The starting design is a nanobody (VHH) of 114 residues, modelled against the S-adenosylmethionine decarboxylase proenzyme from Bacillota.

Target sequence: MRALGRHVLAEVYGCSFEILNDIKKVEEIMVKAALEAGAEIREVCFHKFSPQGVSGVVVISESHLAIHTWPELGYAAVDVFTCGERVNPWDACRYLTEKFKAADVHATEIERGVIEPPQAAAVNL

Starting nanobody: QVQLVESGGGLVQAEGSLRLSCLVSGDVESVLLTGWYRQAPGKQREFVARILPDGSTKYADSVRGRFTISKDNSKKTLYLQMGSLQPEDTAVYYCRLQARQDYWGQGTQVTVSS

Structure prediction before any mutation:
């Protein structure tokens, strides 16, 4: 049975300090990654840390994308959480990997909302 | 079922060349990255080179200028052209493909004699 959501956790390595520390560029990449995956954007919130680093969330109709960067390590932690069938989270991950020009990536998909509908639909509660 | 099968390894003299191939059988969606890694006896597996779907490449410093990664999507094959080989390049070379799953080949031995 299909889960309610697909959650891709991506470890993105070997990115340039300049890209990962540029809040405007990180936001642009994340928003475009969502659009490439077929998502509809609802809200965008990004924050630049001192002395470096960017954290942000792109809220989409089908859940969200999130990122936190460590420019000093060339590393970003990315998650892409989607529900429904229209948005493909792996398309977002491909776009991100290319635009961040990652040297390496390790990504894993986790199913979210694994609920057994027959047992859950047994509403004798 | 997706499989990665390496070929082209062998014994070669120092300063020689080899071309490794990695055939990808099966259909793989949403490829994030393909690349080559190597493991010498008693050492951890190390990055050699990778190519992204847009064709951009990166190399380990130890092989830059001597090795070239490429791919032929129509043949579903990844290549590593290795030139100016040295004894320290002796290792088992692994093909890797990161998509929804992280696929690895079984490896091919490259031995460089002095």
């Amino acid at each position: 049975m299909r889960a309610l959501g697909r959650h891709v956790l991506a470890e993105v390595y070997g990115c340039s300090f300049e890209i990962l520390n540029d809040i405007k560029k990180v936001e642009e990449i994340m928003v475009k990654a969502a659009l490439e995956a077929g998502a509809e954007i609802r809200e965008v919130c990004f924050h630049k840390f001192s002395p470096q680093g960017v954290s942000g969330v792109v809220v989409i109709s089908e859940s969200h994308l999130a990122i936190h960067t460590w420019p000093e390590l060339g590393y970003a932690a990315v998650d892409v959480f989607t529900c429904g069938e229209r948005v493909n989270p792996w398309d977002a991950c491909r776009y991100l990997t290319e635009k961040f020009k990652a040297a390496d990536v390790h990504a894993t998909e986790i199913e979210r909302g694994v609920i057994e509908p027959p047992q859950a639909a047994a509403v004798n509660l | 079922q997706v499989q990665l099968v390496e070929s082209g390894g062998g014994l070669v003299q120092a300063e020689g060349s080899l071309r490794l191939s990695c055939l990808v059988s099966g259909d793989v969606e949403s490829v994030l990255l393909t690349g080559w890694y190597r493991q010498a006896p008693g050492k951890q597996r190390e990055f050699v080179a990778r190519i992204l779907p847009d064709g951009s490449t990166k190399y380990a410093d130890s092989v830059r200028g001597r090795f070239t990664i490429s791919k032929d999507n129509s043949k579903k094959t990844l290549y590593l052209q290795m030139g100016s080989l040295q004894p320290e390049d002796t290792a088992v070379y692994y093909c890797r493909l990161q998509a929804r799953q992280d696929y690895w080949g079984q490896g091919t031995q490259v031995t460089v004699s002095s």

Residues are numbered sequentially along each chain, not by an antibody scheme. All structures here are computed, and each effect reflects a prediction of interface quality rather than a measurement.

The nanobody lies across a target helix and a neighbouring strand. From CDR1, S30 rests against target W90, L32 nestles among W90, C93, R94 and V105, and L33 covers D104 and V105. From CDR2, L52, P53 and D54 gather around target E98, while R50 hydrogen-bonds to the target backbone at A102 and A103, and K58 does so at G14 and K101. Framework Y37 hydrogen-bonds to target D104.

CDR3 follows the strand. Its R96 forms a salt bridge with target D104 and hydrogen-bonds to H106 and the V105 backbone. Binder Q98 lies against target H106 and bonds to the A107 backbone, and binder R100 leans on target W90, pairing with E109 close to the like-charged R6.

## Step 1: L33W, R50M, L52T and P53N

What happens when L33W in CDR1 is combined with R50M, L52T and P53N in CDR2?

The modelled interface deteriorates sharply, and the nanobody can no longer be placed with confidence. Tryptophan adds bulk where leucine fitted against target D104 and V105, and methionine cannot reproduce the arginine's hydrogen bonds to the target backbone. The other edits put polar groups where nonpolar side chains met the helix. Any of these could contribute, so the blame cannot be assigned. The starting design remains the incumbent, the best design so far.

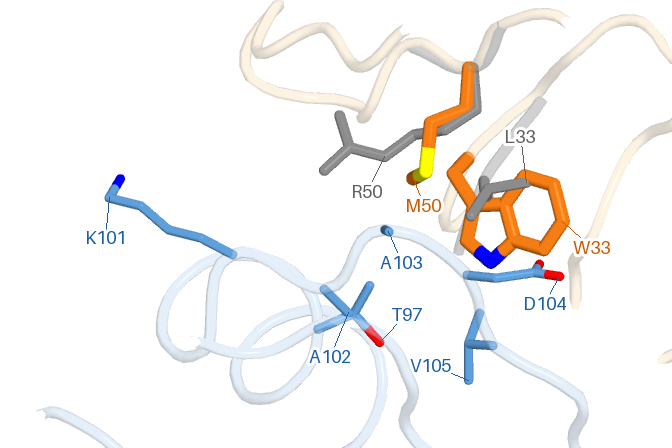
L33W and R50M, laid onto the earlier pose near target A102, A103, D104 and V105, with old side chains in gray, new ones in orange and target residues in blue. Each close-up shows one of several predicted models, with close polar atoms joined by dashes; only those that persist from model to model count as bonds in the text.

## Step 2: A99G

Does removing a methyl group from CDR3, through A99G, make a difference?

The edit is expected to help, and it is carried forward. Alanine only grazes target W90 and A107, and glycine keeps just the marginal contact with W90. Elsewhere, binder R50 loses its hydrogen bond to the target A103 backbone. These contacts do not explain the gain. Glycine may let the loop settle more comfortably, but that is conjecture.

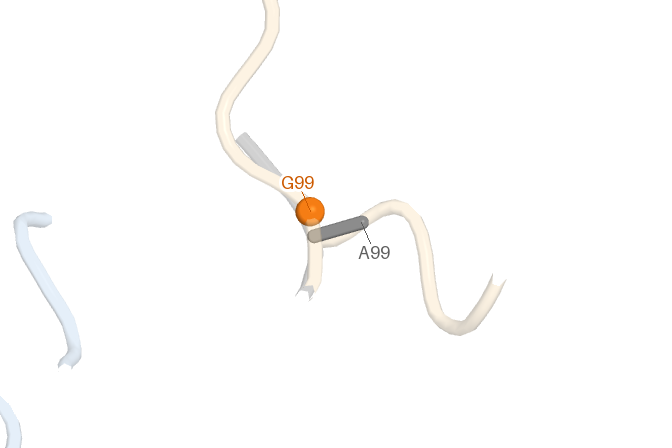
A99G in the binder, with no target residue near enough to be drawn.

## Step 3: L32I, L33I, Q98M and R100Y

How does the incumbent respond to L32I and L33I in CDR1, together with Q98M and R100Y in CDR3?

It is predicted to bind far more weakly, and no reliable pose emerges. Isoleucine branches closer to the backbone than leucine, which could spoil the fit of both CDR1 residues around target V105. Methionine lacks the amide of Q98, a residue that bonded to the target A107 backbone, and tyrosine cannot replace the salt bridge to target E109. The individual effects are unresolved, and none of the edits is kept.

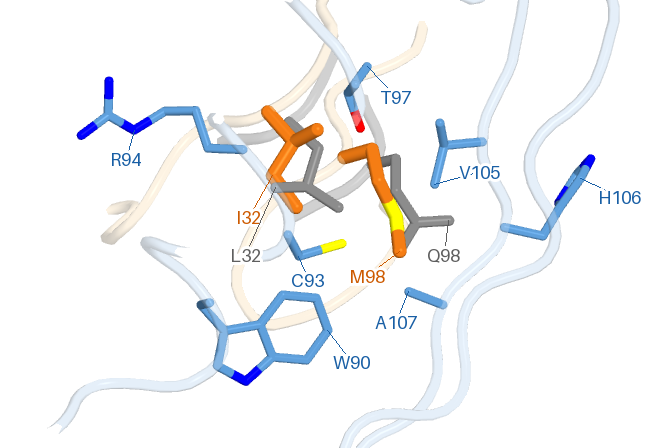
L32I and Q98M, with target residues including W90, R94, V105, H106 and A107.

## Step 4: R50K

What follows from exchanging one positive side chain for another in CDR2, with R50K?

The modelled interaction gets much weaker. Arginine hydrogen-bonds to the backbone of target A102 and lies against A103, whereas lysine bonds to the A103 backbone and forms a salt bridge with D104. Meanwhile, binder Y37 loses its hydrogen bond to D104, and binder L33 and L52 lose contact with target V105 and T97, respectively.

New contacts appear, including links from binder E29 to target R6 and N88, but they evidently do not compensate. Charge alone seems insufficient here, and the reach and flat guanidinium group of arginine may matter. R50 stays.

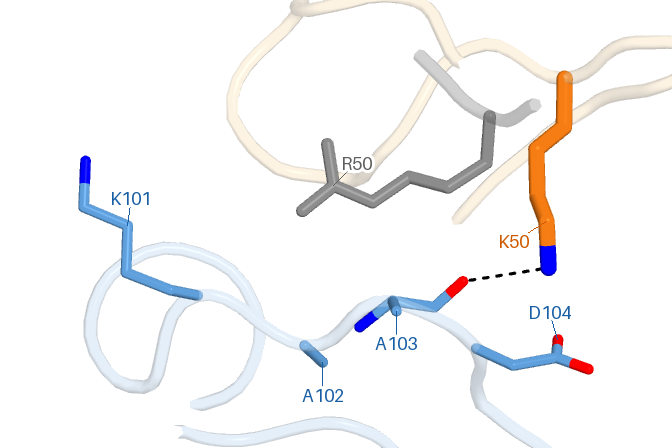
R50K beside target K101, A102, A103 and D104.

## Step 5: S30T, L33Y, D54N and R96S

What is the combined effect of S30T and L33Y in CDR1, D54N in CDR2 and R96S in CDR3?

The set is predicted to be strongly deleterious, leaving the binding position uncertain. Serine has neither the charge nor the length with which R96 reached target D104 and the V105 backbone, and tyrosine at binder position 33 may crowd the same spot. D54N removes a negative charge near target E98, and S30T adds a methyl beside target W90. Any merit in those milder edits is hidden, and the incumbent stands.

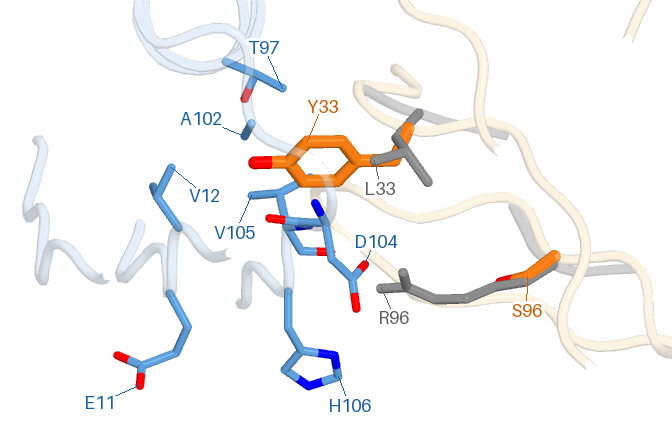
L33Y and R96S, laid onto the earlier pose, with target residues including D104, V105 and H106.

## Step 6: L32Q, L52P, R96L and R100S

How does the design fare with L32Q in CDR1, L52P in CDR2, and R96L and R100S in CDR3?

These edits are expected to hurt badly, and the model finds no trustworthy placement. Glutamine brings a polar amide into the largely nonpolar site around target W90, C93 and V105. Proline constrains the backbone where leucine met target T97 and E98. Replacing the arginines also removes the partners of target D104 and E109. With so many plausible causes, none can be singled out, and all the edits are dropped.

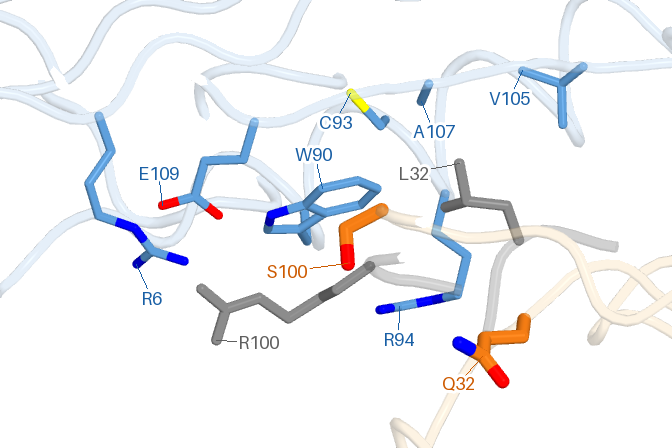
L32Q and R100S, laid onto the earlier pose, with target residues including R6, W90, C93, V105 and E109.

## Step 7: S30D

What does a negative charge in CDR1, introduced by S30D, do?

The modelled interaction gets stronger, and D30 joins G99 in the incumbent. Aspartate keeps the serine's contact with target W90 and adds a hydrogen bond to N88, in the loop before the helix. Its carboxylate is a good acceptor and reaches farther than a serine hydroxyl. That bond plausibly outweighs both the nearby negative charge of target D91 and the loss of a hydrogen bond from binder D102 to target H106.

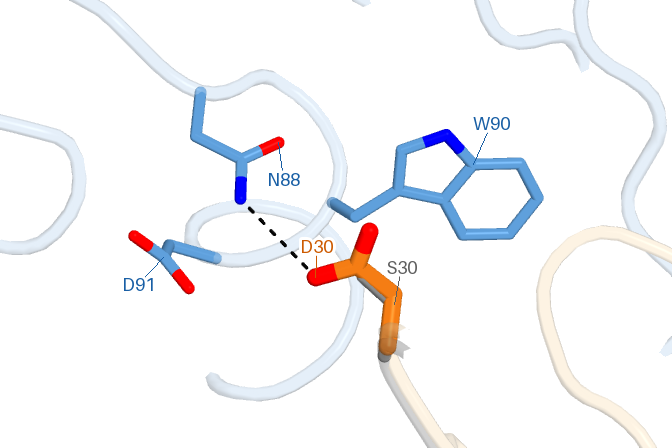
S30D beside target N88, W90 and D91.

## Step 8: Q98L

What happens when Q98L makes a CDR3 side chain nonpolar?

The variant is predicted to bind much more weakly. Glutamine lies along target V105 and H106 and hydrogen-bonds to the A107 backbone, while leucine retains only the V105 contact. Binder L32 also loses touch with V105, and binder R96 loses a hydrogen bond to H106. An exposed strand backbone offers polar groups that a hydrocarbon cannot satisfy, which probably explains the preference. Q98 is retained.

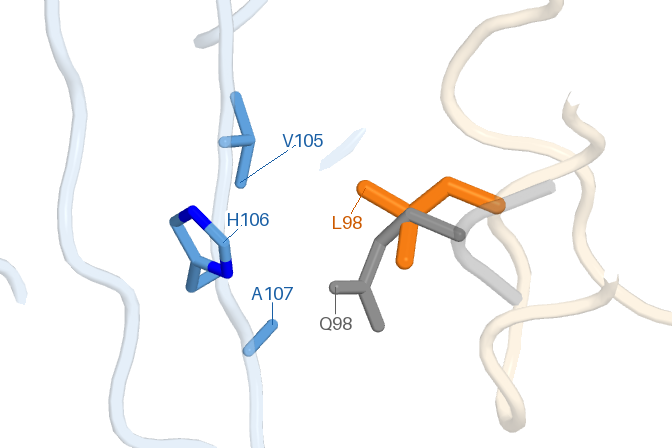
Q98L alongside target V105, H106 and A107.

## Step 9: G99V

How does CDR3 take a branched side chain, with G99V?

The modelled interface deteriorates markedly, so glycine stays. Both residues merely brush target W90, and the one contact lost is between neighbouring binder Q98 and target V105. That is a small change for so large an effect. Valine restricts backbone geometry and may disturb how the loop presents Q98, although the contacts do not establish this.

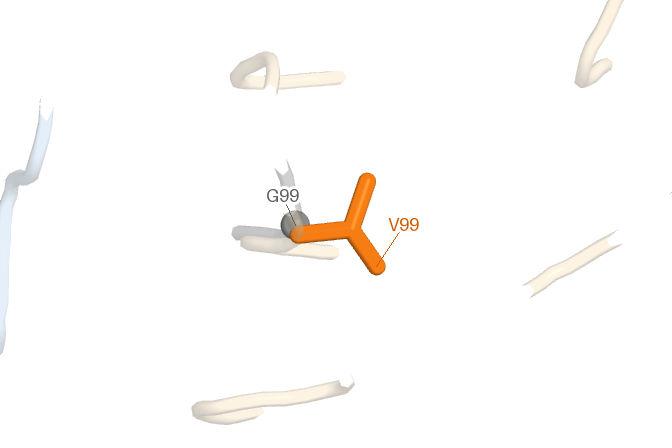
G99V in the binder, with no target residue within drawing range.

## Step 10: L32P

What is the consequence of placing a proline in CDR1 through L32P?

The edit is predicted to be highly deleterious and is discarded. Leucine spans the target helix and strand, touching W90, C93, R94 and V105, whereas the proline variant has no dependable pose. Proline has a shorter reach, lacks a backbone NH and limits the shapes a loop can take. This single edit shows that position 32 is sensitive, but it cannot distinguish lost packing from a distorted loop.

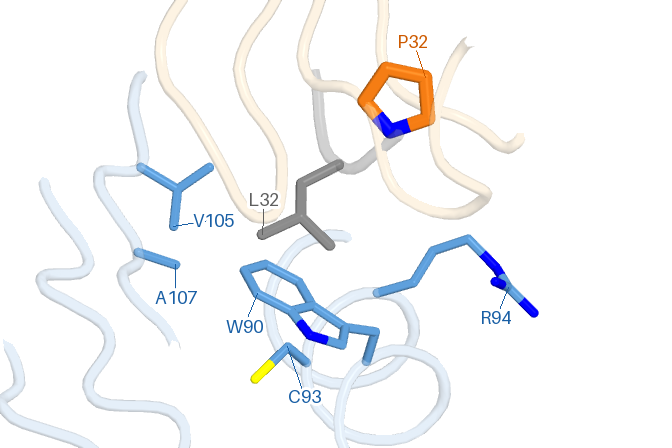
L32P, laid onto the earlier pose, among target W90, C93, R94, V105 and A107.

## Step 11: G99A

With D30 now present, what happens if G99A restores the original CDR3 alanine?

The edit is predicted to be neutral, and the incumbent keeps glycine. Alanine regains its faint contact with target A107 and still skims W90. The advantage of glycine in step 2 therefore may depend on the rest of the sequence, or may not be robust. Taken with the valine result, this suggests that position 99 mainly needs to be small.

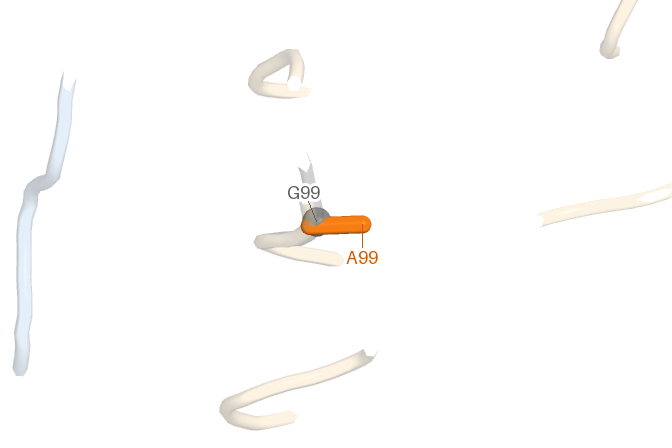
G99A in the binder, with no target residue close enough to appear.

## Step 12: R100L

Does trading charge for hydrocarbon in CDR3, with R100L, alter the prediction?

Yes, the modelled interaction becomes far weaker, and R100 stays. Leucine preserves the contact with target W90 and removes a positive charge near target R6, which might look favorable. The earlier salt bridge to target E109 is absent from this incumbent's model, so the contacts do not account for the result. Arginine may suit the tryptophan ring and its charged surroundings better than leucine does.

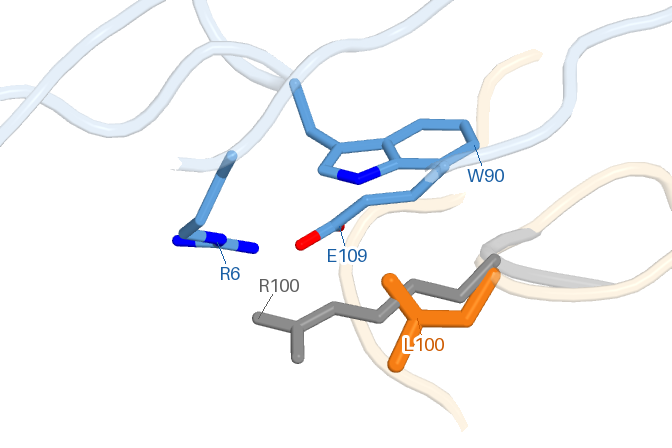
R100L near target R6, W90 and E109.

## Step 13: L32I, D54F, G99A and D102L

What comes of combining L32I in CDR1 and D54F in CDR2 with G99A and D102L in CDR3?

The combination is expected to hurt and is not adopted. I32 still touches target W90, C93 and R94, but exchanges V105 on the strand for T97 on the helix. F54 hardly reaches target E98, and the hydrogen bond made by the D54 backbone is gone. Binder L102 settles against target H106 and binder F47 against A103, while binder R96 loses its bond to H106.

G99A alone is neutral, so suspicion falls on the other edits without separating them. The surviving pose also suggests that L32I is not enough to explain step 3.

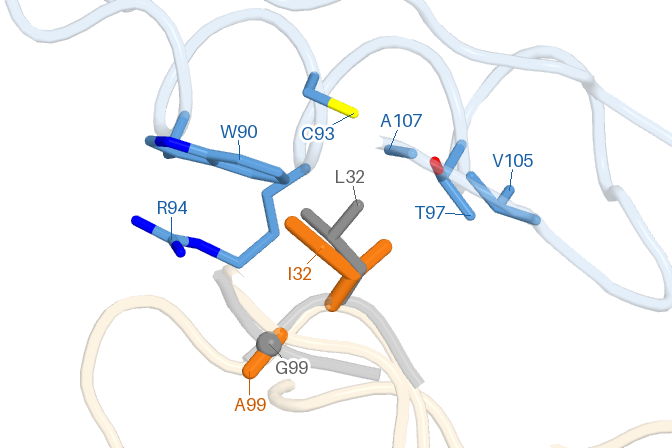
L32I and G99A, with target W90, C93, R94, T97, V105 and A107.

## Step 14: V31D, L32V, D54R and K58D

What results from V31D and L32V in CDR1, plus the charge reversals D54R and K58D in CDR2?

The nanobody is predicted to bind far more weakly, and in a different pose. V32 has no consistent partner, and D58 gives up the lysine's bonds to the backbone of target G14 and K101 for a glancing contact with L35. D31 sits loosely near target V44, C45 and F46. R54 lies against target I23 and K24, forms a salt bridge with E27 and bonds to the F46 backbone. These contacts on another surface apparently cannot replace the original interface, and the incumbent is unchanged.

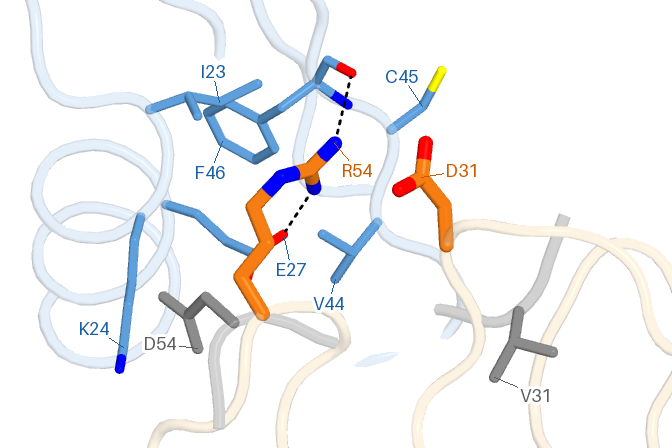
D54R and V31D, with the old binder laid onto the new pose, near target I23, K24, E27, V44, C45 and F46.

## Step 15: R50L

How does an aliphatic side chain perform in CDR2, with R50L?

The edit is predicted to be strongly deleterious and is left behind. Leucine still touches target A103 but cannot supply the hydrogen bond to the A102 backbone. Binder Y37 switches from target D104 to the A103 backbone, and binder L32 and L52 lose V105 and T97, respectively. Gains elsewhere, including a salt bridge from binder D30 to target R94, do not rescue it. As with lysine, the disturbance seems to spread well beyond the edited residue.

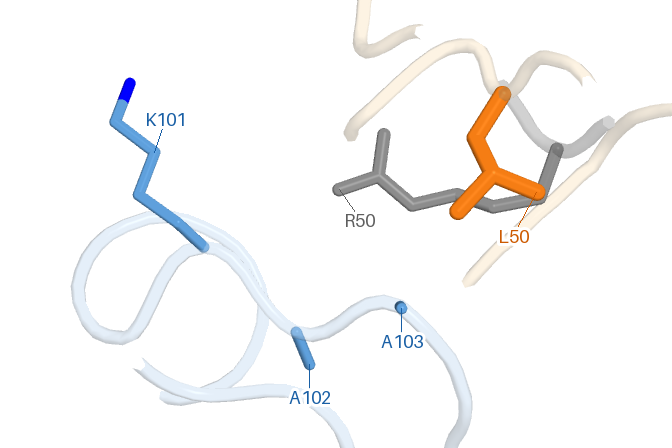
R50L beside target K101, A102 and A103.

## Step 16: R50W

And what of an aromatic side chain at the same position, with R50W?

The modelled interface deteriorates greatly. Tryptophan hydrogen-bonds to the target A102 backbone, as arginine does, adds a bond to A103 and rests against T97. However, binder L33 loses its contacts with target D104 and V105, and binder D30 now lies near target R6 and E109. The bulky ring may shift how the nanobody sits. Backbone hydrogen bonding alone thus seems no more sufficient than charge alone, and arginine remains.

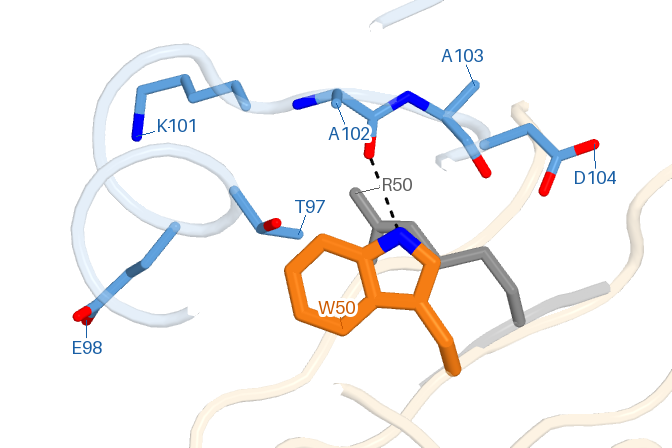
R50W among target T97, E98, K101, A102, A103 and D104.

## Step 17: T34M, P53V, Q101G and D102T

What do T34M in CDR1, P53V in CDR2, and Q101G and D102T in CDR3 do together?

The modelled interface improves, and all four edits are carried forward. Valine lies against target R94, as proline did. Binder positions 34 and 101 have no lasting target contact before or after, and position 102 trades a light touch on target H106 for one on A107. The new packing comes from unedited residues: framework F47 meets target A103, and binder R96 fits against D104. This suggests an indirect effect on loop shape or seating, for which no single edit can take credit.

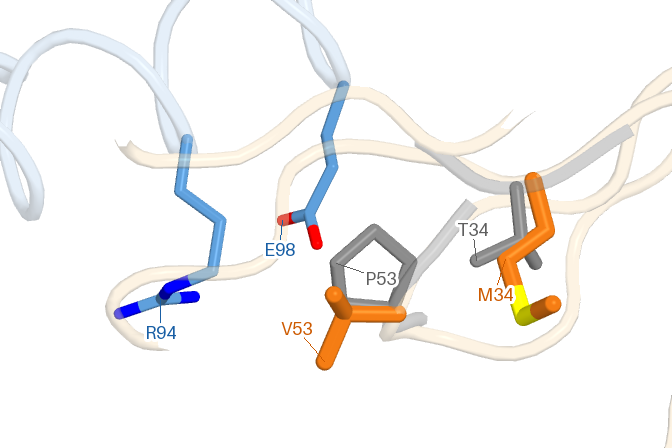
P53V and T34M, with target R94 and E98.

## The resulting design

The best design overall comes from step 17 and carries S30D, T34M, P53V, A99G, Q101G and D102T. It is predicted to bind much more tightly than the starting nanobody, with a confidently modelled interface.

Final nanobody: QVQLVESGGGLVQAEGSLRLSCLVSGDVEDVLLMGWYRQAPGKQREFVARILVDGSTKYADSVRGRFTISKDNSKKTLYLQMGSLQPEDTAVYYCRLQGRGTYWGQGTQVTVSS

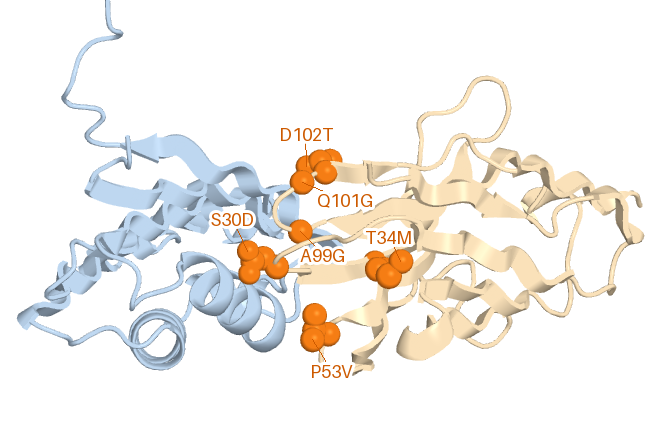
The whole final complex, with the target in pale blue, the binder in pale orange and side chains that differ from the start as orange spheres.

## What this target wants from a binder

The predictions favor a nonpolar centre surrounded by well-placed polar groups. Binder L32 bridges the target helix and strand, L33 covers the strand, and L52 and V53 rest on the helix. Around them, binder R50, K58, R96 and Q98 hydrogen-bond to the target backbone, while Y37 and R96 engage target D104.

Single edits support aspartate at binder position 30, leucine over proline at 32, arginine at 50 and 100, glutamine at 98, and glycine or alanine at 99. The case for L33, L52, D54, K58 and R96 is less direct, resting on their contacts and on combined edits.

The predictions disfavor lysine, leucine or tryptophan at 50, leucine at 98 or 100, and valine at 99. More generally, they disfavor new contacts that come at the cost of the existing hold on the target strand from A103 to A107.